Client: The target is a toxin from Cyanobacteriota: MNFEWDEQKNELNISKHGFDFADAYRVFQLPIAVELDERNDYGEDRWIGIGLLDGRIVVIVYTEPDDKTIRIISLRKALTHERKRYEQYLKNRLV

The starting binder is a nanobody, numbered sequentially rather than by an antibody scheme: QVQLVESGGGLVQPGGSLRLSCAASGFRLSGYAMNWVRQPPGKGLEWVSGIGPIFGIITYADSVEGRFTIIRDNDKKMVYLQMTSLKTEDTAVYYCARESPRLIADNYVVYDVEGQGTQVTVSS

In silico complex, binder last:
Amino acid sequence: MNFEWDEQKNELNISKHGFDFADAYRVFQLPIAVELDERNDYGEDRWIGIGLLDGRIVVIVYTEPDDKTIRIISLRKALTHERKRYEQYLKNRLV
Amino acid sequence: QVQLVESGGGLVQPGGSLRLSCAASGFRLSGYAMNWVRQPPGKGLEWVSGIGPIFGIITYADSVEGRFTIIRDNDKKMVYLQMTSLKTEDTAVYYCARESPRLIADNYVVYDVEGQGTQVTVSS
Repeated sequence: MNFEWDEQKNELNISKHGFDFADAYRVFQLPIAVELDERNDYGEDRWIGIGLLDGRIVVIVYTEPDDKTIRIISLRKALTHERKRYEQYLKNRLV
Repeated sequence: QVQLVESGGGLVQPGGSLRLSCAASGFRLSGYAMNWVRQPPGKGLEWVSGIGPIFGIITYADSVEGRFTIIRDNDKKMVYLQMTSLKTEDTAVYYCARESPRLIADNYVVYDVEGQGTQVTVSS
């Protein structure tokens, strides 16, 4: 699995949110709740994930250009309502 | 058309092994969480195992952990359930299911695509 990004967007993301896209792969190594952003009509699927990075609940926006590549768009700390959605997602995995 | 087709079920004795297959078509398998769920006779659906998107983080129900293995092959668009040390309580119809990529109002896991199921019977 390959991870890619626009380095200028990464520099802005570090400045604004304190997260480096180079660490984003670790979000996918733990449970992640994903939602398809349907505003990107049919040309490219854009995903919004809520997961964990270094003990924090984070929101990651990404695309999947092919089966082996993830392109990182944005990475930030989850807002309160997003954290609650993730916590509920984890509970719902217990059948 | 988005489709899941299960196969590989059958009759097996306790302690035996069986491998279920799930053929996926019409979507990018690597992008979705995929699950095996089962329905024992006269009972509701019971979650068995899941594999997450991308890196495929694997989870199991307590009742099957250590005995069952979920496998995803993105190139062949297949999901498998390798079952070992089978018990009579594992008797069920087994379904391959894709998690919905949308959160529902109750924030519970919802499956938006399911196969027709494959019967597993563990009996002496």

What is the site like?

Consultant: The target offers a hydrophobic patch around M1, F3 and F28, strand residues including V34 and W47, an acidic loop with E64, D66 and D67, and a helix running through R85, Y89 and R93. All structures and binding effects here are computed, not measured.

Client: What does P101V do? The binder's proline touches target L36 and W47, with a backbone hydrogen bond to L36.

Consultant: It is predicted to be advantageous, and this mutant becomes the parent sequence. Valine meets target A33 and Y89 and pairs its backbone with V34, while binder L103 gains target E35 and I48. Removing proline's ring probably lets the loop settle differently along the strand.

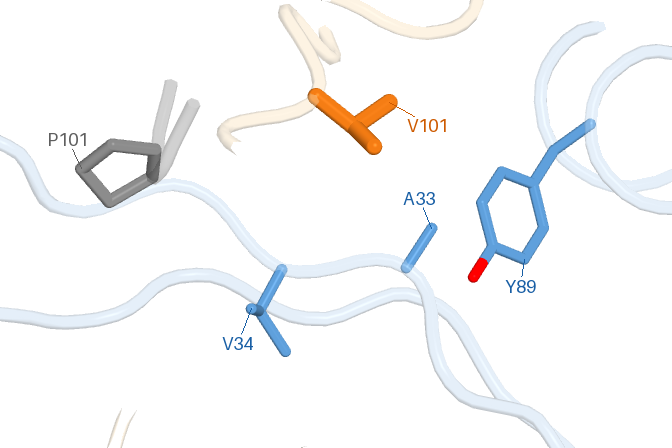
P101V, with the old binder laid onto the new pose: old side chain gray, new one orange, and target A33, V34 and Y89 blue. Each close-up shows one of several predicted models, with close polar atoms joined by dashes; the description keeps to bonds found in a majority of the models.

Client: And Y108F+V109I? Y108 grazes target R85, Y89 and N92, and V109 rests on Y89.

Consultant: Predicted binding is much weaker. No reliable pose emerges, so contacts cannot explain the loss.

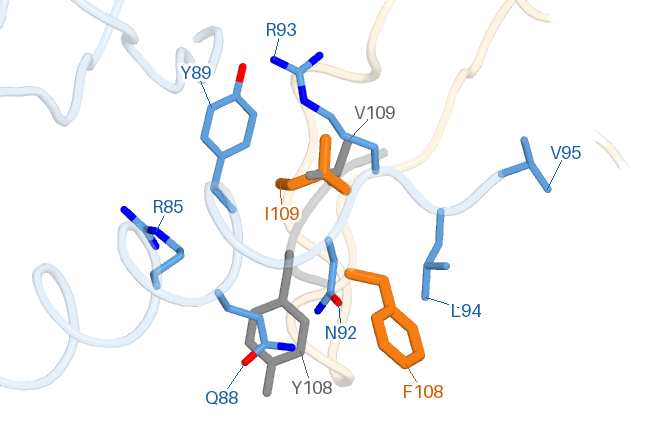
Y108F+V109I beside target R85, Y89 and N92.

Client: What about I57W+E99M? I57 lies against target Q29 and L30, and E99 hydrogen-bonds to target Y89.

Consultant: This is a far poorer predicted binder, with no dependable placement. Tryptophan may be too bulky, or methionine may cost a useful polar bond.

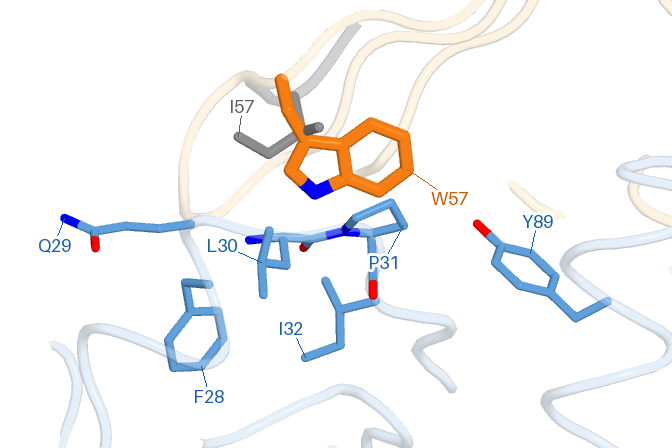
I57W laid onto the earlier pose, near target Q29, L30 and P31.

Client: How does R28G+R102Q fare? R28 contacts target D66 and D67 and forms a salt bridge with E64; R102 forms one with target E35.

Consultant: The pair is predicted to be very damaging, and the pose is uncertain. Lost charge pairing or glycine's flexibility could be responsible.

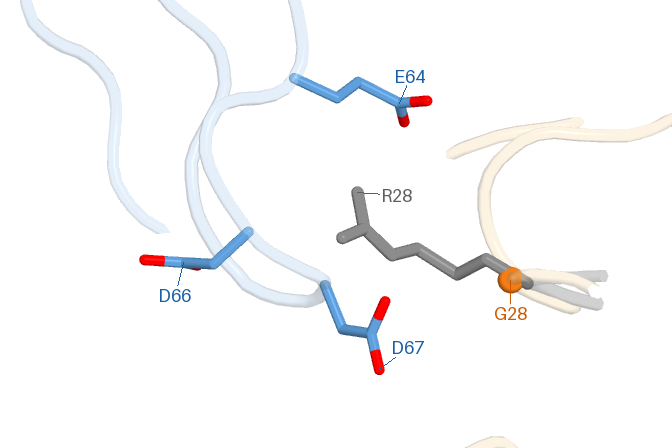
R28G beside target E64, D66 and D67.

Client: And R98K+Y108Q? R98 has no consistent target contact, while Y108 skims the target helix.

Consultant: Predicted binding falls steeply, with no trustworthy pose. R98 might support the binder's own loop, or glutamine might be too polar at 108.

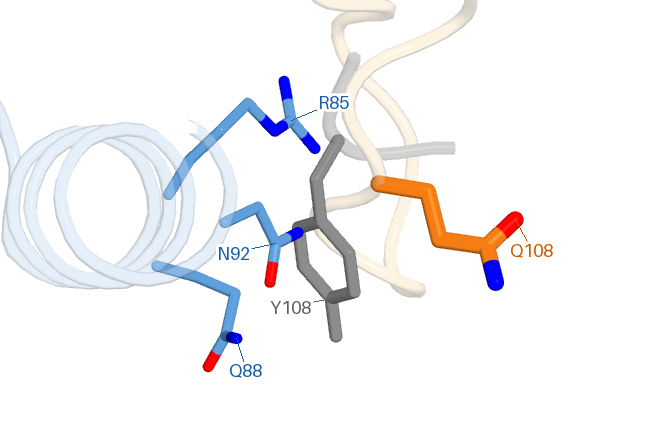
Y108Q near target R85, Q88 and N92.

Client: What of I104W+Y108L? I104 makes a backbone hydrogen bond with target R85, which Y108 only brushes.

Consultant: Predicted binding is stronger, so both edits join the parent sequence. W104 reaches target H81 and E82, and L108 sits against R85, Q88 and Y89. Binder V101 trades its backbone bond to target V34 for packing. Fuller coverage of the helix plausibly helps, though neither edit can be credited alone.

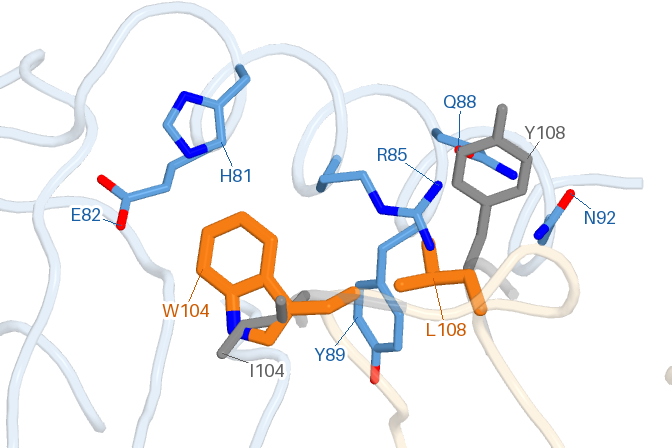
I104W+Y108L with target H81, E82, R85, Q88 and Y89.

Client: And P53F+F55Y? P53 touches target I32 and V34, while F55 spans target M1, F3, Y25, F28 and Q29.

Consultant: That mutant is a much poorer predicted binder. F53 adds target F28 and Y62, but Y55 loses M1 and Y25, and binder R28, E99 and V101 each lose some packing. The extra bulk or hydroxyl may disturb the wider fit.

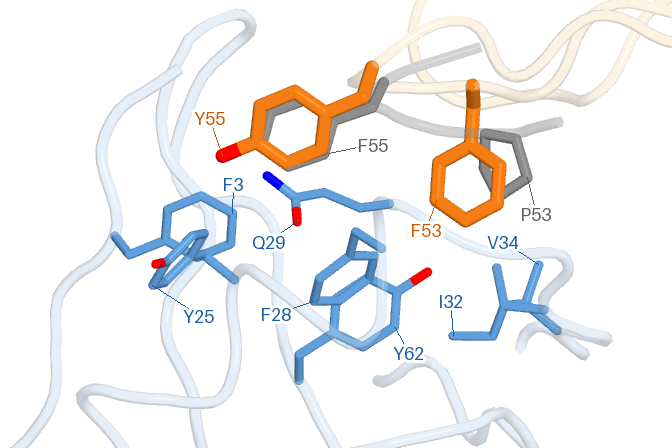
P53F+F55Y among target F3, F28, I32, V34 and Y62.

Client: What happens with N35G+I54E? N35 just reaches target R93, and I54 nestles against target M1, F28 and I70.

Consultant: It is predicted to be severely damaging. The pose shifts, bringing contacts with target L94 and V95, while E54 keeps only a glancing touch on F28. A charge probably suits this hydrophobic patch badly, although N35G may contribute.

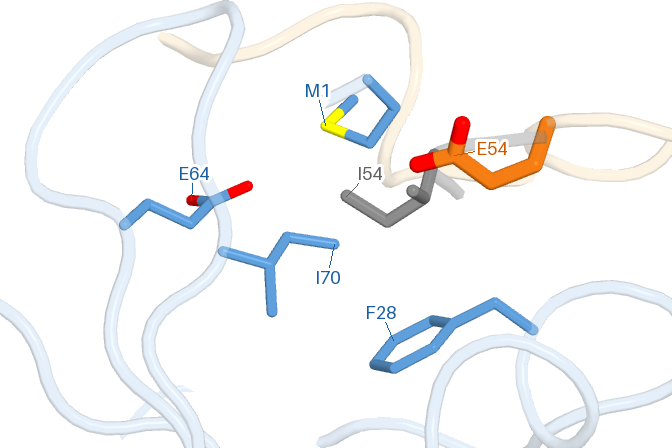
I54E near target M1, F28, E64 and I70.

Client: And N35Y+V101L? N35 lies lightly against target R93, and V101 contacts target A33, V34 and Y89.

Consultant: Predicted binding is far weaker, and no convincing complex forms. Both side chains grow, so crowding is one possibility.

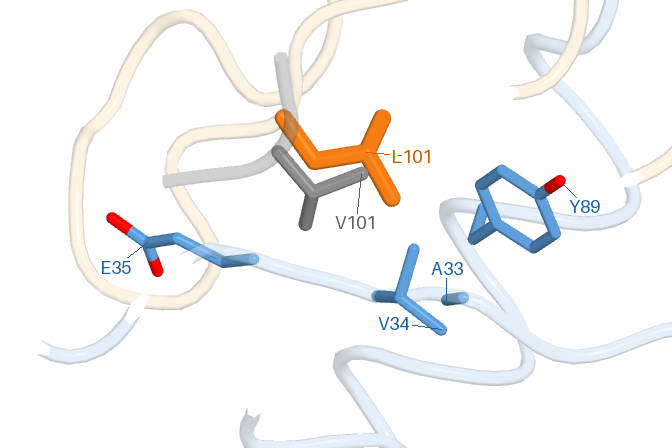
V101L beside target A33, V34, E35 and Y89.

Client: How about Y32L+I54V? Y32 leans on target W47, and I54 on target M1, F28 and I70.

Consultant: This is a much poorer predicted binder. Both positions keep their partners, and binder F55 merely loses target M1, so the contacts hardly explain so large a drop.

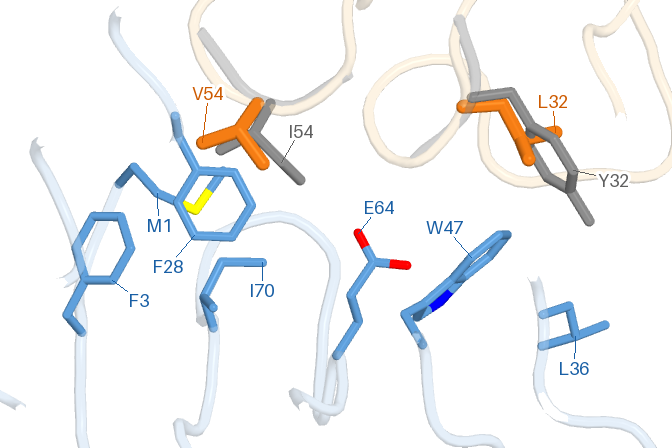
Y32L+I54V with target M1, F28, W47 and I70.

Client: What about R102Q alone? In this parent sequence, R102 has a backbone hydrogen bond with target R85.

Consultant: It is predicted to be tolerated, with about equal standing, and is not carried forward. Glutamine keeps the bond, presumably because a backbone interaction needs no arginine side chain.

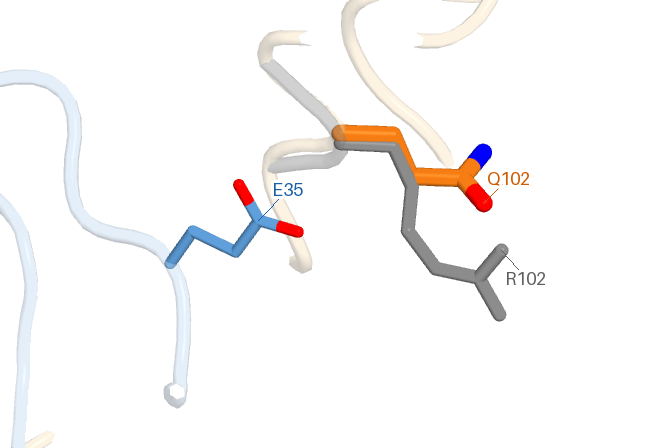
R102Q beside target E35.

Client: And V101H+R102K? V101 sits among target A33, V34 and Y89, and R102 has that backbone bond.

Consultant: Together they are predicted to be highly damaging, leaving the pose unresolved. Since 102 accepts glutamine, suspicion falls on the larger, more polar histidine at 101, though it is not isolated.

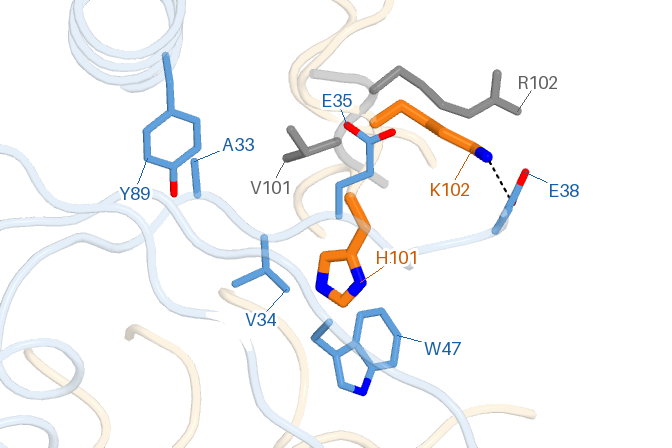
V101H+R102K near target A33, V34, E35 and Y89.

Client: What does G31S+F55L do? G31 scarcely meets target V34, W47 and E64; F55 covers the hydrophobic patch plus target Y25 and Q29.

Consultant: It gives a better predicted binder and the new parent sequence. S31 contacts target W47 and hydrogen-bonds to E64, while L55 retains target M1, F3 and F28. The serine's new bond may help, or leucine may fit more comfortably.

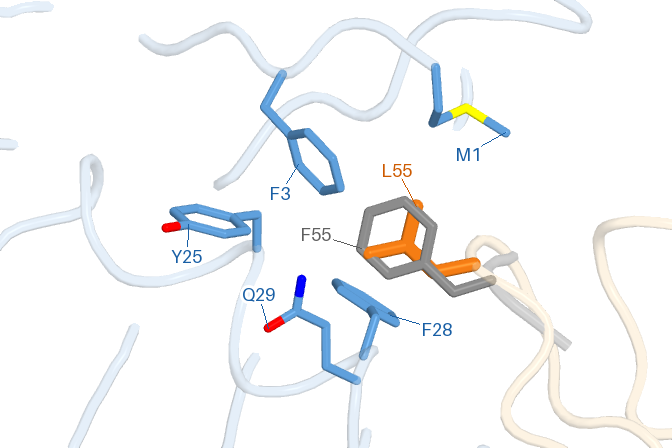
F55L with target M1, F3, Y25, F28 and Q29.

Client: And I57V+L108F? I57 touches target Q29, L30 and P31, and L108 touches target R85, Q88 and Y89.

Consultant: Predicted binding is about the same, and the parent sequence stays. Both replacements keep those partners, though binder V101 and W104 lose some helix contact. Accepting F108 here hints that V109I was the problem in Y108F+V109I, but the backgrounds differ.

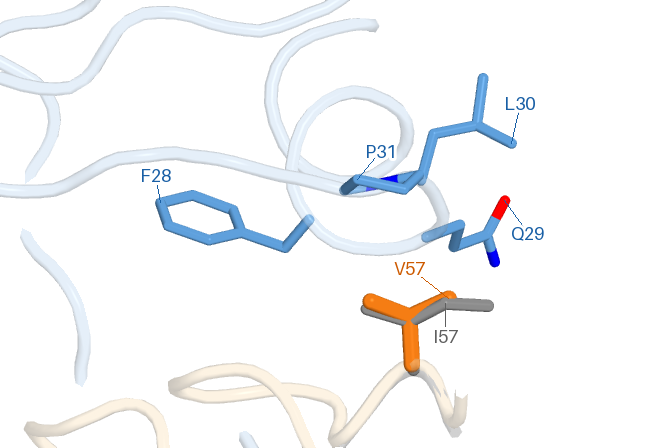
I57V beside target F28, Q29, L30 and P31.

Client: What about Y32L+L103D? Y32 contacts target W47. L103 rests against target E35 and I50, with backbone hydrogen bonds to E35 and R85.

Consultant: Predicted binding weakens sharply. L32 still meets target W47, but D103 has no lasting contact, and binder W104 and A105 lose helix contacts. Target E35 may repel the aspartate. However, Y32L also appears in another poor mutant and could share the blame.

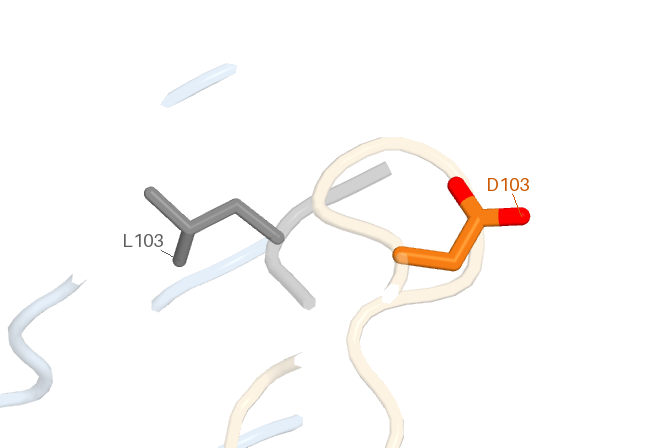
L103D, with the old binder laid onto the new pose and no target residue close enough to draw.

Client: And R28N? R28 lies along the target's acidic loop, with salt bridges to E64 and D67.

Consultant: The edit is predicted to be roughly neutral and is not kept. Asparagine only grazes E64 and D67, while binder L55 gains target Y25. Those salt bridges seem dispensable here, so the loss with R28G+R102Q may reflect glycine, the combination or the earlier background.

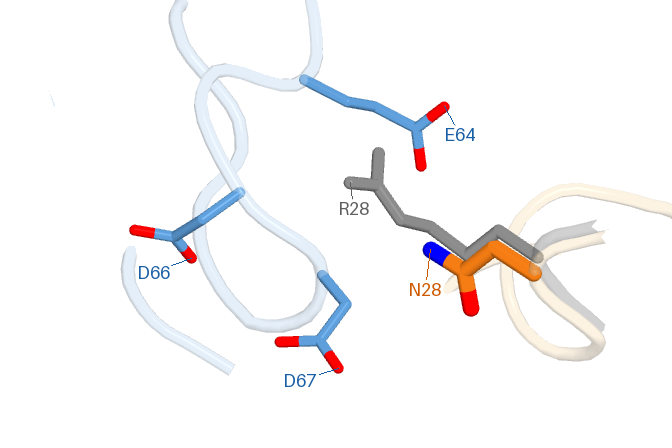
R28N beside target E64, D66 and D67.

Client: Which design ranks highest overall?

Consultant: G31S+F55L+P101V+I104W+Y108L, a far better predicted binder than the start, with a confidently modelled interface: QVQLVESGGGLVQPGGSLRLSCAASGFRLSSYAMNWVRQPPGKGLEWVSGIGPILGIITYADSVEGRFTIIRDNDKKMVYLQMTSLKTEDTAVYYCARESVRLWADNLVVYDVEGQGTQVTVSS

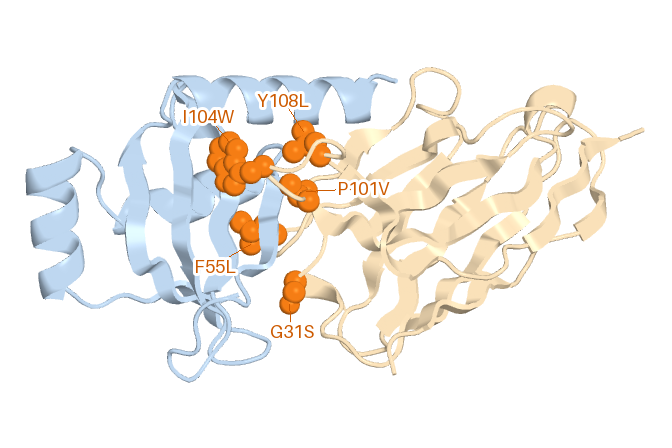
The whole final complex, target pale blue and binder pale orange, with side chains that differ from the start as orange spheres.

Client: So what does this target want from a binder?

Consultant: The predictions favor well-fitted hydrophobic side chains: binder I54 and L55 on the target patch around F28, I57 or valine nearby, and compact P53 and V101 against target V34. Along the target helix they favor W104, L108 or phenylalanine, and V109, with binder L103 reaching target I50. Binder S31 and Y32 meet target W47, and polar bonds link binder S31 to target E64 and binder E99 to target Y89 and R93. The binder's arginines at 28 and 102 each appear replaceable by a neutral polar residue.

The predictions disfavor mutants with acids at binder 54 or 103, bulkier residues at 53, 57 or 101, or leucine at 32. Those warnings all come from paired edits, so each remains an inference.